The target is ribosomal protein S8 from Alveolata.

Target sequence: MQHACEMVVALLRTKALEQRTVYTPLSVQILDLLTREGYIRGFRVEGIKIRILLKQYQGAPVIRNVRVVSKPSRDIWLLPHELKHRTRFNTGLWIMQTPVGVISHRDCIEMGVGGKVLFAVNNGYQHWC

Starting antibody Fv, numbered sequentially along each chain: VH: EVQLVESGGGLVQPGGSLRLSCAASGLTISDKPMRWVRQAPGKGLEWVSLIVSRDRTFYADSVKGRFIISRHNSKNILYLQMNSLRAEDTAVYFCARLHEWLDMDVWGQGTAVTVSA VL: DIQLTQSPSFLSASVGDRVTITCRASQGIYHFFAWYQQKPGRAPKLLIYAADRLHSGVPSRFSGSGSGTVFTLTISSLQPEDFATYYCQQDSGGSVTFGQGTKLEIK

The predicted pose of the binder on its target:
């Protein structure tokens, strides 16, 4: 969890097209979701490291804002209807941890499965609501 | 009325194959998590497989590589294809719908599978 | 792999008794925990989900509690229809396990 927070926050601050981080299973699941949702170009696992291929738009990172929602001392768990309500005007991505994988808030709502809210990310003027 | 009905069980020899079906009525199973759970005679419950989406399937280690979970969304039917069957696969097989915390709130009545020489 | 151990495995009790069944997990569990009742020849029936929430249609004499590694199912006043086998279940990390079961019999 702490490493995943550091990794995601670091994606905001880099102007580079690549970044490296330490391999963890949770990090890979988060990066896979970010790739599928178009926030990064991709990543490669290279031994104990991950090489992240970053995505830019008009000279700036596609990931413009990150909010860490669940912390080690305070977990935020939401049901599908709570997610639907809280994200009804949101065009960004809430990253959810569930026993069936790290998936988007939209996937949780569609499947009818609750989970833990890890991060909220967006690509611009979309506020956290 | 909400109902799940399993079928396709029977007697089969070791190494054989069998396909179980779970027909849903009064509920839609497309894009909903669905699970197979089995119970050997006189034994406890053992999970078998889970489907949350076409590309997101999970299997117990004891059946991985031999069993395939799938569904037909328009027919509202869940399937379990069982290959390379072994004596230890002998059980009553239940299908179940998962609720918001992956609890199984709707169960079928079960279909019996016997694997013996 | 998370293991669930129920205690007791067998329990003999009389109608009207208060009964407690304990489920211990080898690792911490959160919201993905449930209790089921099963009668011979029948499918299991959900009693408690999310560790402490009563499923619709289940009598209020049933209650669940616990967090982390220890969970309990309590029947406050045992009825004749409550003689059955009870299972706990967890779902975490893509792995699902059941306890071995607790058979509740008439004394």
């Amino acid at each position: 969890m702490q490493h995943a927070c550091e990794m995601v926050v670091a994606l905001l601050r880099t102007k580079a097209l690549e970044q490296r981080t330490v391999y963890t299973p949770l990090s890979v699941q988060i990066l896979d979701l970010l790739t599928r949702e178009g926030y990064i170009r991709g990543f490669r696992v290279e031994g104990i490291k991950i090489r992240i291929l970053l995505k830019q738009y008009q000279g700036a990172p596609v990931i413009r804002n990150v909010r860490v929602v669940s912390k080690p001392s305070r977990d935020i768990w939401l049901l599908p209807h709570e997610l639907k309500h809280r994200t009804r005007f949101n065009t960004g991505l809430w990253i959810m941890q569930t026993p069936v994988g790290v998936i988007s808030h939209r996937d949780c709502i569609e499947m009818g499965v609750g989970g833990k809210v890890l991060f909220a990310v967006n690509n611009g003027y979309q506020h956290w609501c | 009325e909400v109902q799940l009905v399993e079928s396709g069980g029977g007697l089969v020899q070791p190494g054989g194959s069998l396909r179980l079906s779970c027909a849903a009525s009064g509920l839609t199973i497309s894009d909903k998590p669905m699970r197979w759970v089995r119970q050997a005679p006189g034994k406890g419950l053992e999970w078998v497989s889970l489907i949350v989406s076409r590309d997101r399937t999970f299997y117990a280690d004891s059946v991985k590589g031999r069993f395939i979970i799938s569904r037909h969304n328009s027919k509202n039917i869940l399937y379990l294809q069982m290959n390379s069957l072994r004596a230890e696969d002998t059980a009553v097989y239940f299908c179940a719908r998962l609720h918001e915390w992956l609890d199984m709130d709707v169960w079928g009545q079960g279909t019996a599978v016997t694997v013996s020489a | 792999d998370i293991q669930l151990t129920q205690s007791p495995s067998f329990l003999s009790a009389s109608v009207g008794d208060r009964v407690t069944i304990t489920c211990r997990a080898s690792q911490g569990i959160y919201h993905f925990f449930a209790w089921y009742q099963q009668k011979p020849g029948r499918a299991p029936k959900l009693l408690i989900y999310a560790a402490d929430r009563l499923h619709s249609g289940v009598p209020s004499r049933f209650s669940g509690s616990g967090s982390g590694t220890v969970f309990t199912l309590t029947i406050s006043s045992l009825q004749p229809e409550d003689f059955a086998t009870y299972y706990c279940q967890q779902d975490s990390g893509g792995s699902v396990t059941f306890g071995q079961g607790t058979k509740l019999e008439i004394k």

All structures and effects described here are predictions from a model, and none has been checked by experiment.

Q: The starting design cannot be placed reliably on the target, so VH Trp101 in CDR-H3 has no assignable contacts. What does VH Trp101Arg do?

A: Predicted binding is reduced, and the placement remains uncertain. Trading a broad aromatic ring for a flexible, charged chain may remove useful packing surface. The starting sequence stays as the working design.

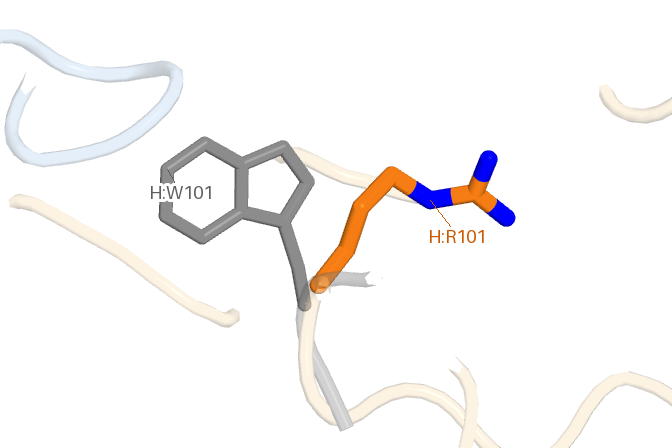
VH Trp101Arg, with the old binder laid onto the new pose and no target residue near enough to draw; close-ups show the old side chain in gray, the new one in orange and target residues in blue. These views use one predicted model apiece and draw its polar contacts as dashes; a bond that most other predictions lack is treated as absent in the text.

Q: VH Pro33, in CDR-H1, also has no established partner. How does VH Pro33Leu fare?

A: The calculation disfavors it, and no dependable pose emerges. Leucine is bulkier and lacks proline's backbone restraint, so it might alter the loop's shape.

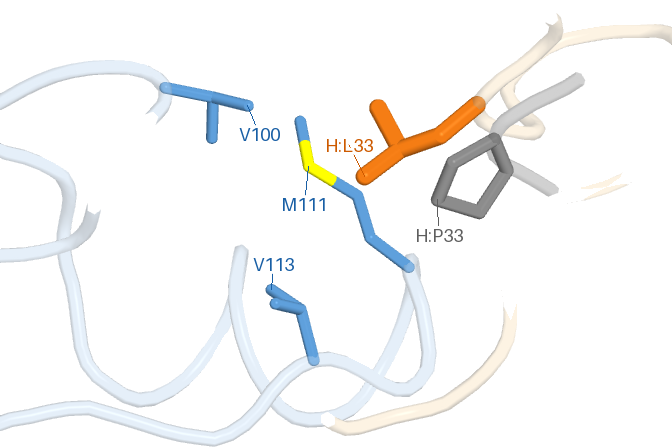
VH Pro33Leu with target Val100, Met111 and Val113.

Q: VH Trp101His/VL Tyr30Ser changes aromatic residues in CDR-H3 and CDR-L1, neither with known contacts. What happens?

A: The pair is predicted to impair binding, and the mutant's position is unresolved. Both side chains become smaller and more polar, which could cost packing, but their effects cannot be separated.

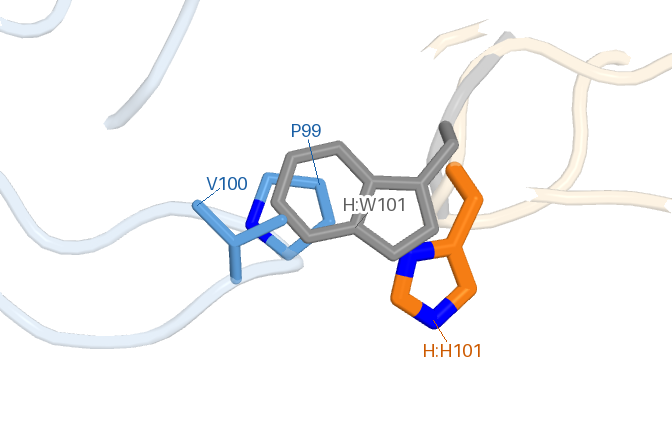
VH Trp101His, with the old binder laid onto the new pose, beside target Pro99 and Val100.

Q: What VL Phe32 touches from CDR-L1 is undetermined at this stage. What is the effect of VL Phe32Val?

A: This mutation is predicted to be deleterious. The new contacts are just as uncertain, though a short, branched valine may lack the reach and flat face of the ring.

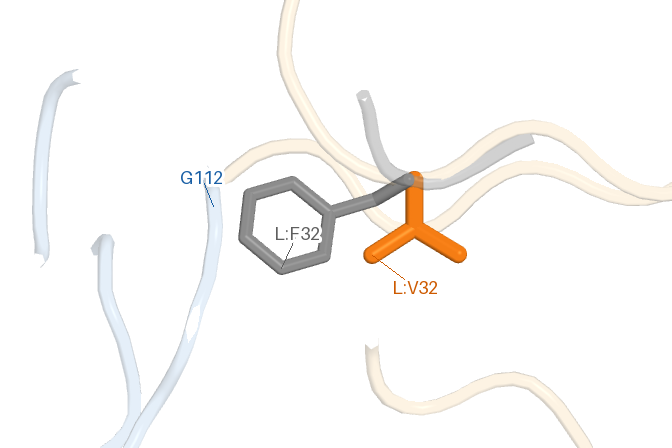
VL Phe32Val, with the old binder laid onto the new pose, beside target Gly112.

Q: VL Ser92 lies in CDR-L3, with no defined contact. How does the model respond to VL Ser92Thr?

A: Predicted binding is reduced. Threonine keeps the hydroxyl and adds only a methyl group, and with no trustworthy pose the loss goes unexplained.

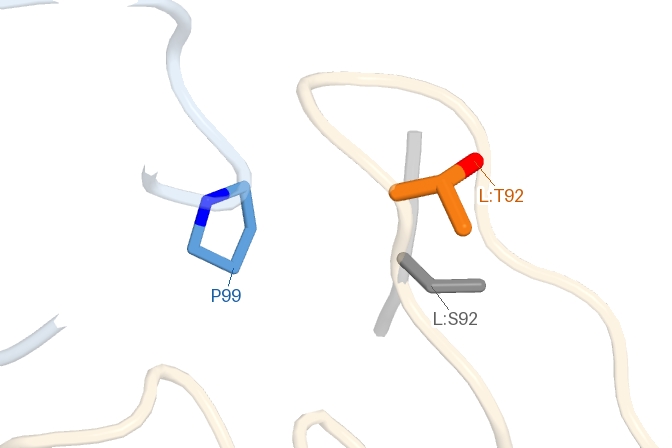
VL Ser92Thr with target Pro99.

Q: With the partners of VL Phe32 still undefined, what does VL Phe32His do?

A: It is disfavored by the calculation, and the binding site stays unsettled. Histidine is aromatic but smaller and more polar, so ring size or hydrophobicity may matter here.

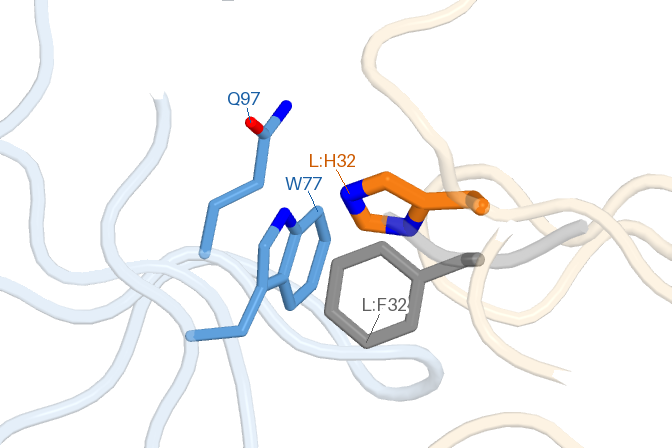
VL Phe32His, with the old binder laid onto the new pose, beside target Trp77 and Gln97.

Q: No contacts can be assigned to VL Arg53 in CDR-L2. What follows from VL Arg53Lys?

A: The swap is predicted to impair binding. It preserves the positive charge while losing the guanidinium group, but the placement is too doubtful to reveal a cause.

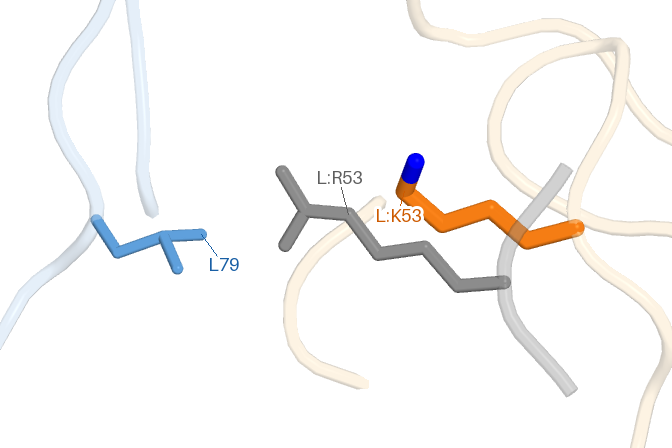
VL Arg53Lys with target Leu79.

Q: VL Gly94, in CDR-L3, has no identifiable partner. How does VL Gly94Arg compare?

A: The calculation disfavors this mutant, again without settling on a pose. Glycine allows backbone angles that strain other residues, and the loop may need that freedom.

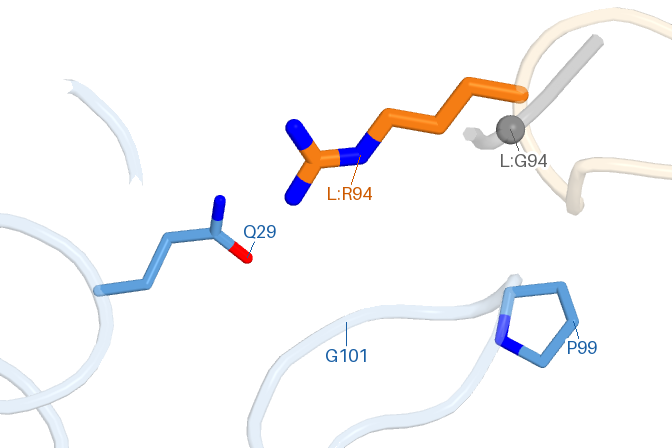
VL Gly94Arg with target Gln29, Pro99 and Gly101.

Q: The contacts of VL Asp91, also in CDR-L3, are unknown. What does VL Asp91Tyr bring?

A: Predicted binding is reduced, and the complex remains ill defined. A large ring may crowd a place suited to a short side chain. The working design is still the starting sequence.

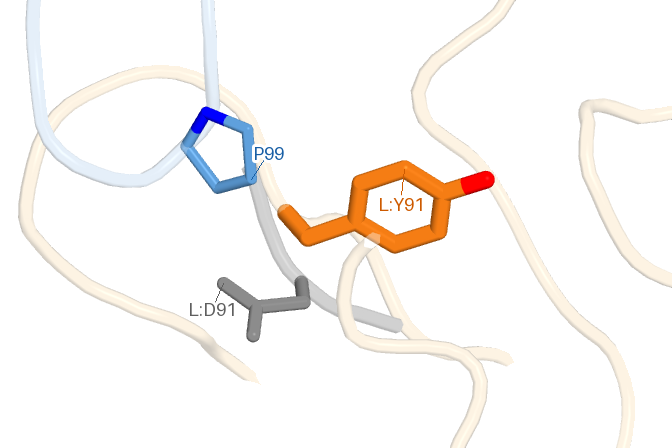
VL Asp91Tyr with target Pro99.

Q: VH Leu102Phe/VL Gly93Arg alters CDR-H3 and CDR-L3 at residues with no established contacts. What is the outcome?

A: Predicted binding is greatly improved, and this mutant becomes the working design. The antibody now has a well-defined pose. VH Phe102 rests against target Thr98, Pro99, Val100 and Val113, while VL Arg93 only grazes target Pro99.

These largely nonpolar loop residues plausibly suit a broad hydrophobic ring. The contacts thus point toward the phenylalanine, but neither mutation is tried alone, and the arginine could act through loop shape. The gain belongs to the pair.

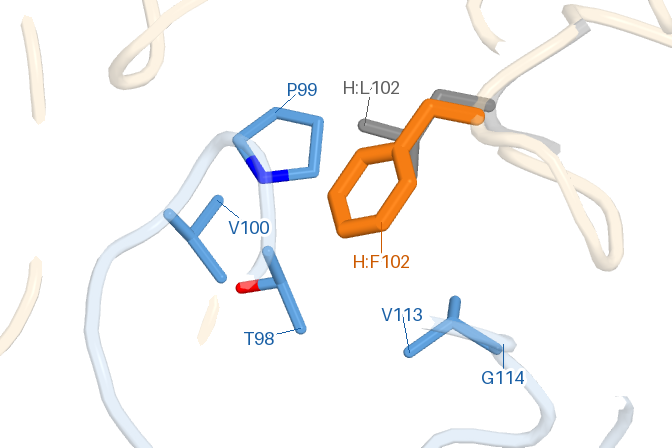
VH Leu102Phe with target Thr98, Pro99, Val100, Val113 and Gly114.

Q: In CDR-H3, VH Glu100 lies against target Leu79 and Pro80 and forms a backbone-to-backbone hydrogen bond with target Gly114. VL Arg93 brushes target Pro99. What does VH Glu100Trp/VL Arg93Lys do?

A: The combination is predicted to be about neutral and is not carried forward. VH Trp100 keeps the same packing partners and hydrogen bond, and VL Lys93 makes the same glancing contact. A main-chain bond needs no particular side chain, which may explain the tolerance, although opposing effects could also cancel.

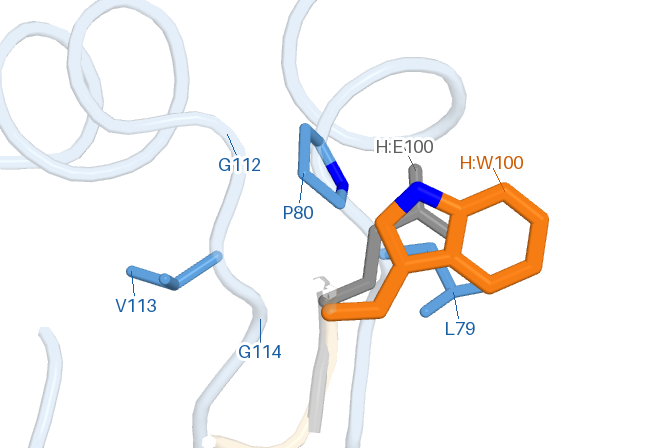
VH Glu100Trp with target Leu79, Pro80, Gly112, Val113 and Gly114.

Q: In the working design, VL Phe32 sits against target Trp77 and Pro99. What is the effect of VL Phe32Tyr?

A: The modelled interface improves, and the mutation joins the working design. VL Tyr32 retains that packing and gains a hydrogen bond to the backbone of target Gly114.

Tyrosine probably helps because it keeps the full six-membered ring while placing a hydroxyl within reach of the target's main chain. Valine and histidine offer neither feature, which fits their results, though they were tried before the design had a defined pose.

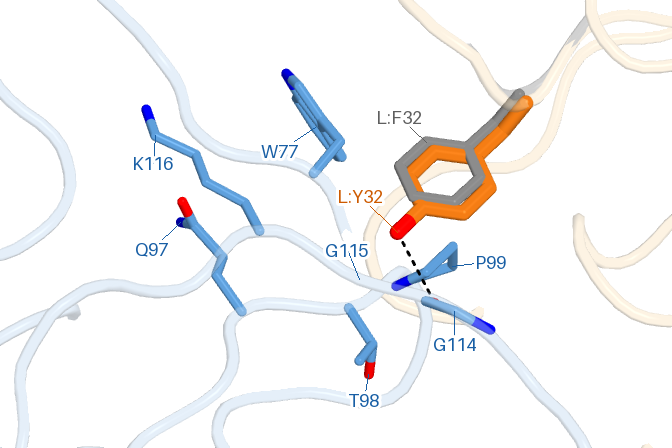
VL Phe32Tyr with target Trp77, Gln97, Thr98, Pro99, Gly114, Gly115 and Lys116.

Q: VL Tyr30, in CDR-L1, leans on target Trp77. How does VL Tyr30Asp fare?

A: Predicted binding is essentially unchanged, so the working design keeps tyrosine. VL Asp30 still touches target Trp77, suggesting that this contact does not require a ring. The earlier serine at this position came with a VH mutation and cannot be judged separately.

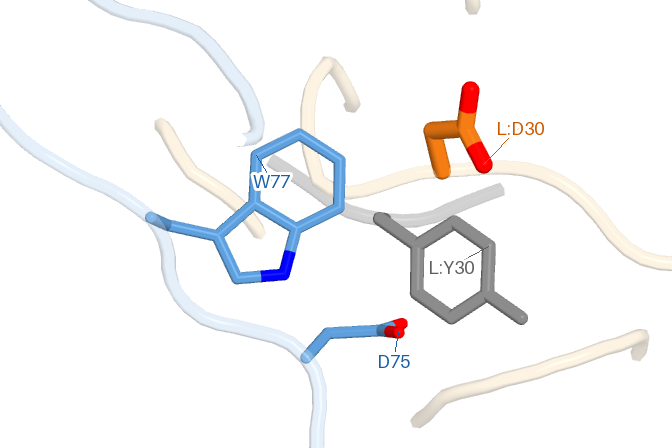
VL Tyr30Asp with target Asp75 and Trp77.

Q: VH Ser53, in CDR-H2, contacts target Met111. What happens with VH Ser53Asn?

A: The mutation is predicted to be beneficial and enters the working design. VH Asn53 hydrogen-bonds to target Asp107 and Glu110 and packs against Glu110 and Met111, all on a helix. Its amide extends farther than serine's hydroxyl and can donate hydrogen bonds to acidic groups, which likely accounts for the gain.

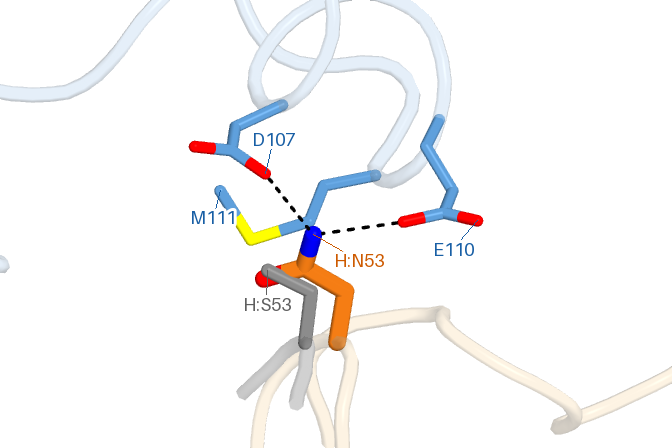
VH Ser53Asn with target Asp107, Glu110 and Met111.

The best design overall carries VH Ser53Asn/VH Leu102Phe/VL Phe32Tyr/VL Gly93Arg. Its predicted binding is greatly improved over the start, and its interface is modelled with confidence.

Final sequence: VH: EVQLVESGGGLVQPGGSLRLSCAASGLTISDKPMRWVRQAPGKGLEWVSLIVNRDRTFYADSVKGRFIISRHNSKNILYLQMNSLRAEDTAVYFCARLHEWFDMDVWGQGTAVTVSA VL: DIQLTQSPSFLSASVGDRVTITCRASQGIYHYFAWYQQKPGRAPKLLIYAADRLHSGVPSRFSGSGSGTVFTLTISSLQPEDFATYYCQQDSRGSVTFGQGTKLEIK

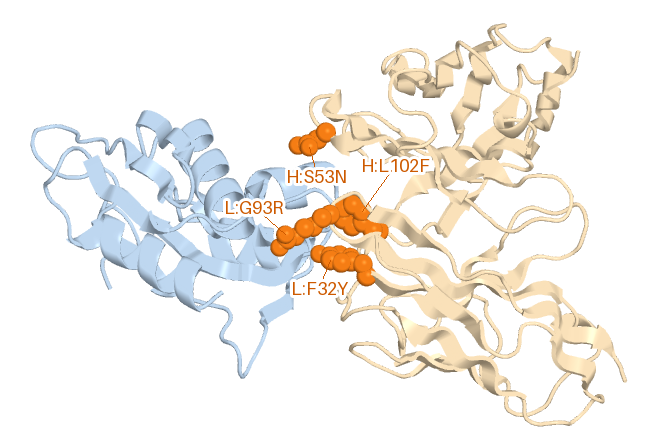
The whole final complex, with the target in pale blue, the binder in pale orange and side chains that differ from the start as orange spheres.

Q: What does this target want from a binder?

A: The predictions favor aromatic side chains over its largely nonpolar patch. VH Phe102 covers target Pro99, Val100 and Val113, while VH Trp101 meets target Trp77, Leu79 and Gly114. VL 32 is best served by tyrosine, which combines ring packing with a hydrogen bond to the target backbone. Main-chain bonds from VH Glu100 to target Gly114 and from VL Gly94 to target Pro99 complete this region. VL 30 appears tolerant, as do VH 100 and VL 93 when changed together.

At the target's acidic helix, the model favors a hydrogen-bond donor such as asparagine at VH 53. Beside it, VH Arg54 forms a salt bridge with target Asp107, and VH Lys32, Pro33 and Val52 lie against target Met111. Like charges sit close together at VH Asp31 and target Glu110, and at VH Arg54 and target Arg36, but the effect of relieving them is unexplored.

The calculations argue against arginine at VH 101, smaller side chains at VL 32, and added bulk at VH 33, VL 91, VL 92 or VL 94, as well as lysine at VL 53. These warnings are tentative, because all come from mutants without a reliable pose.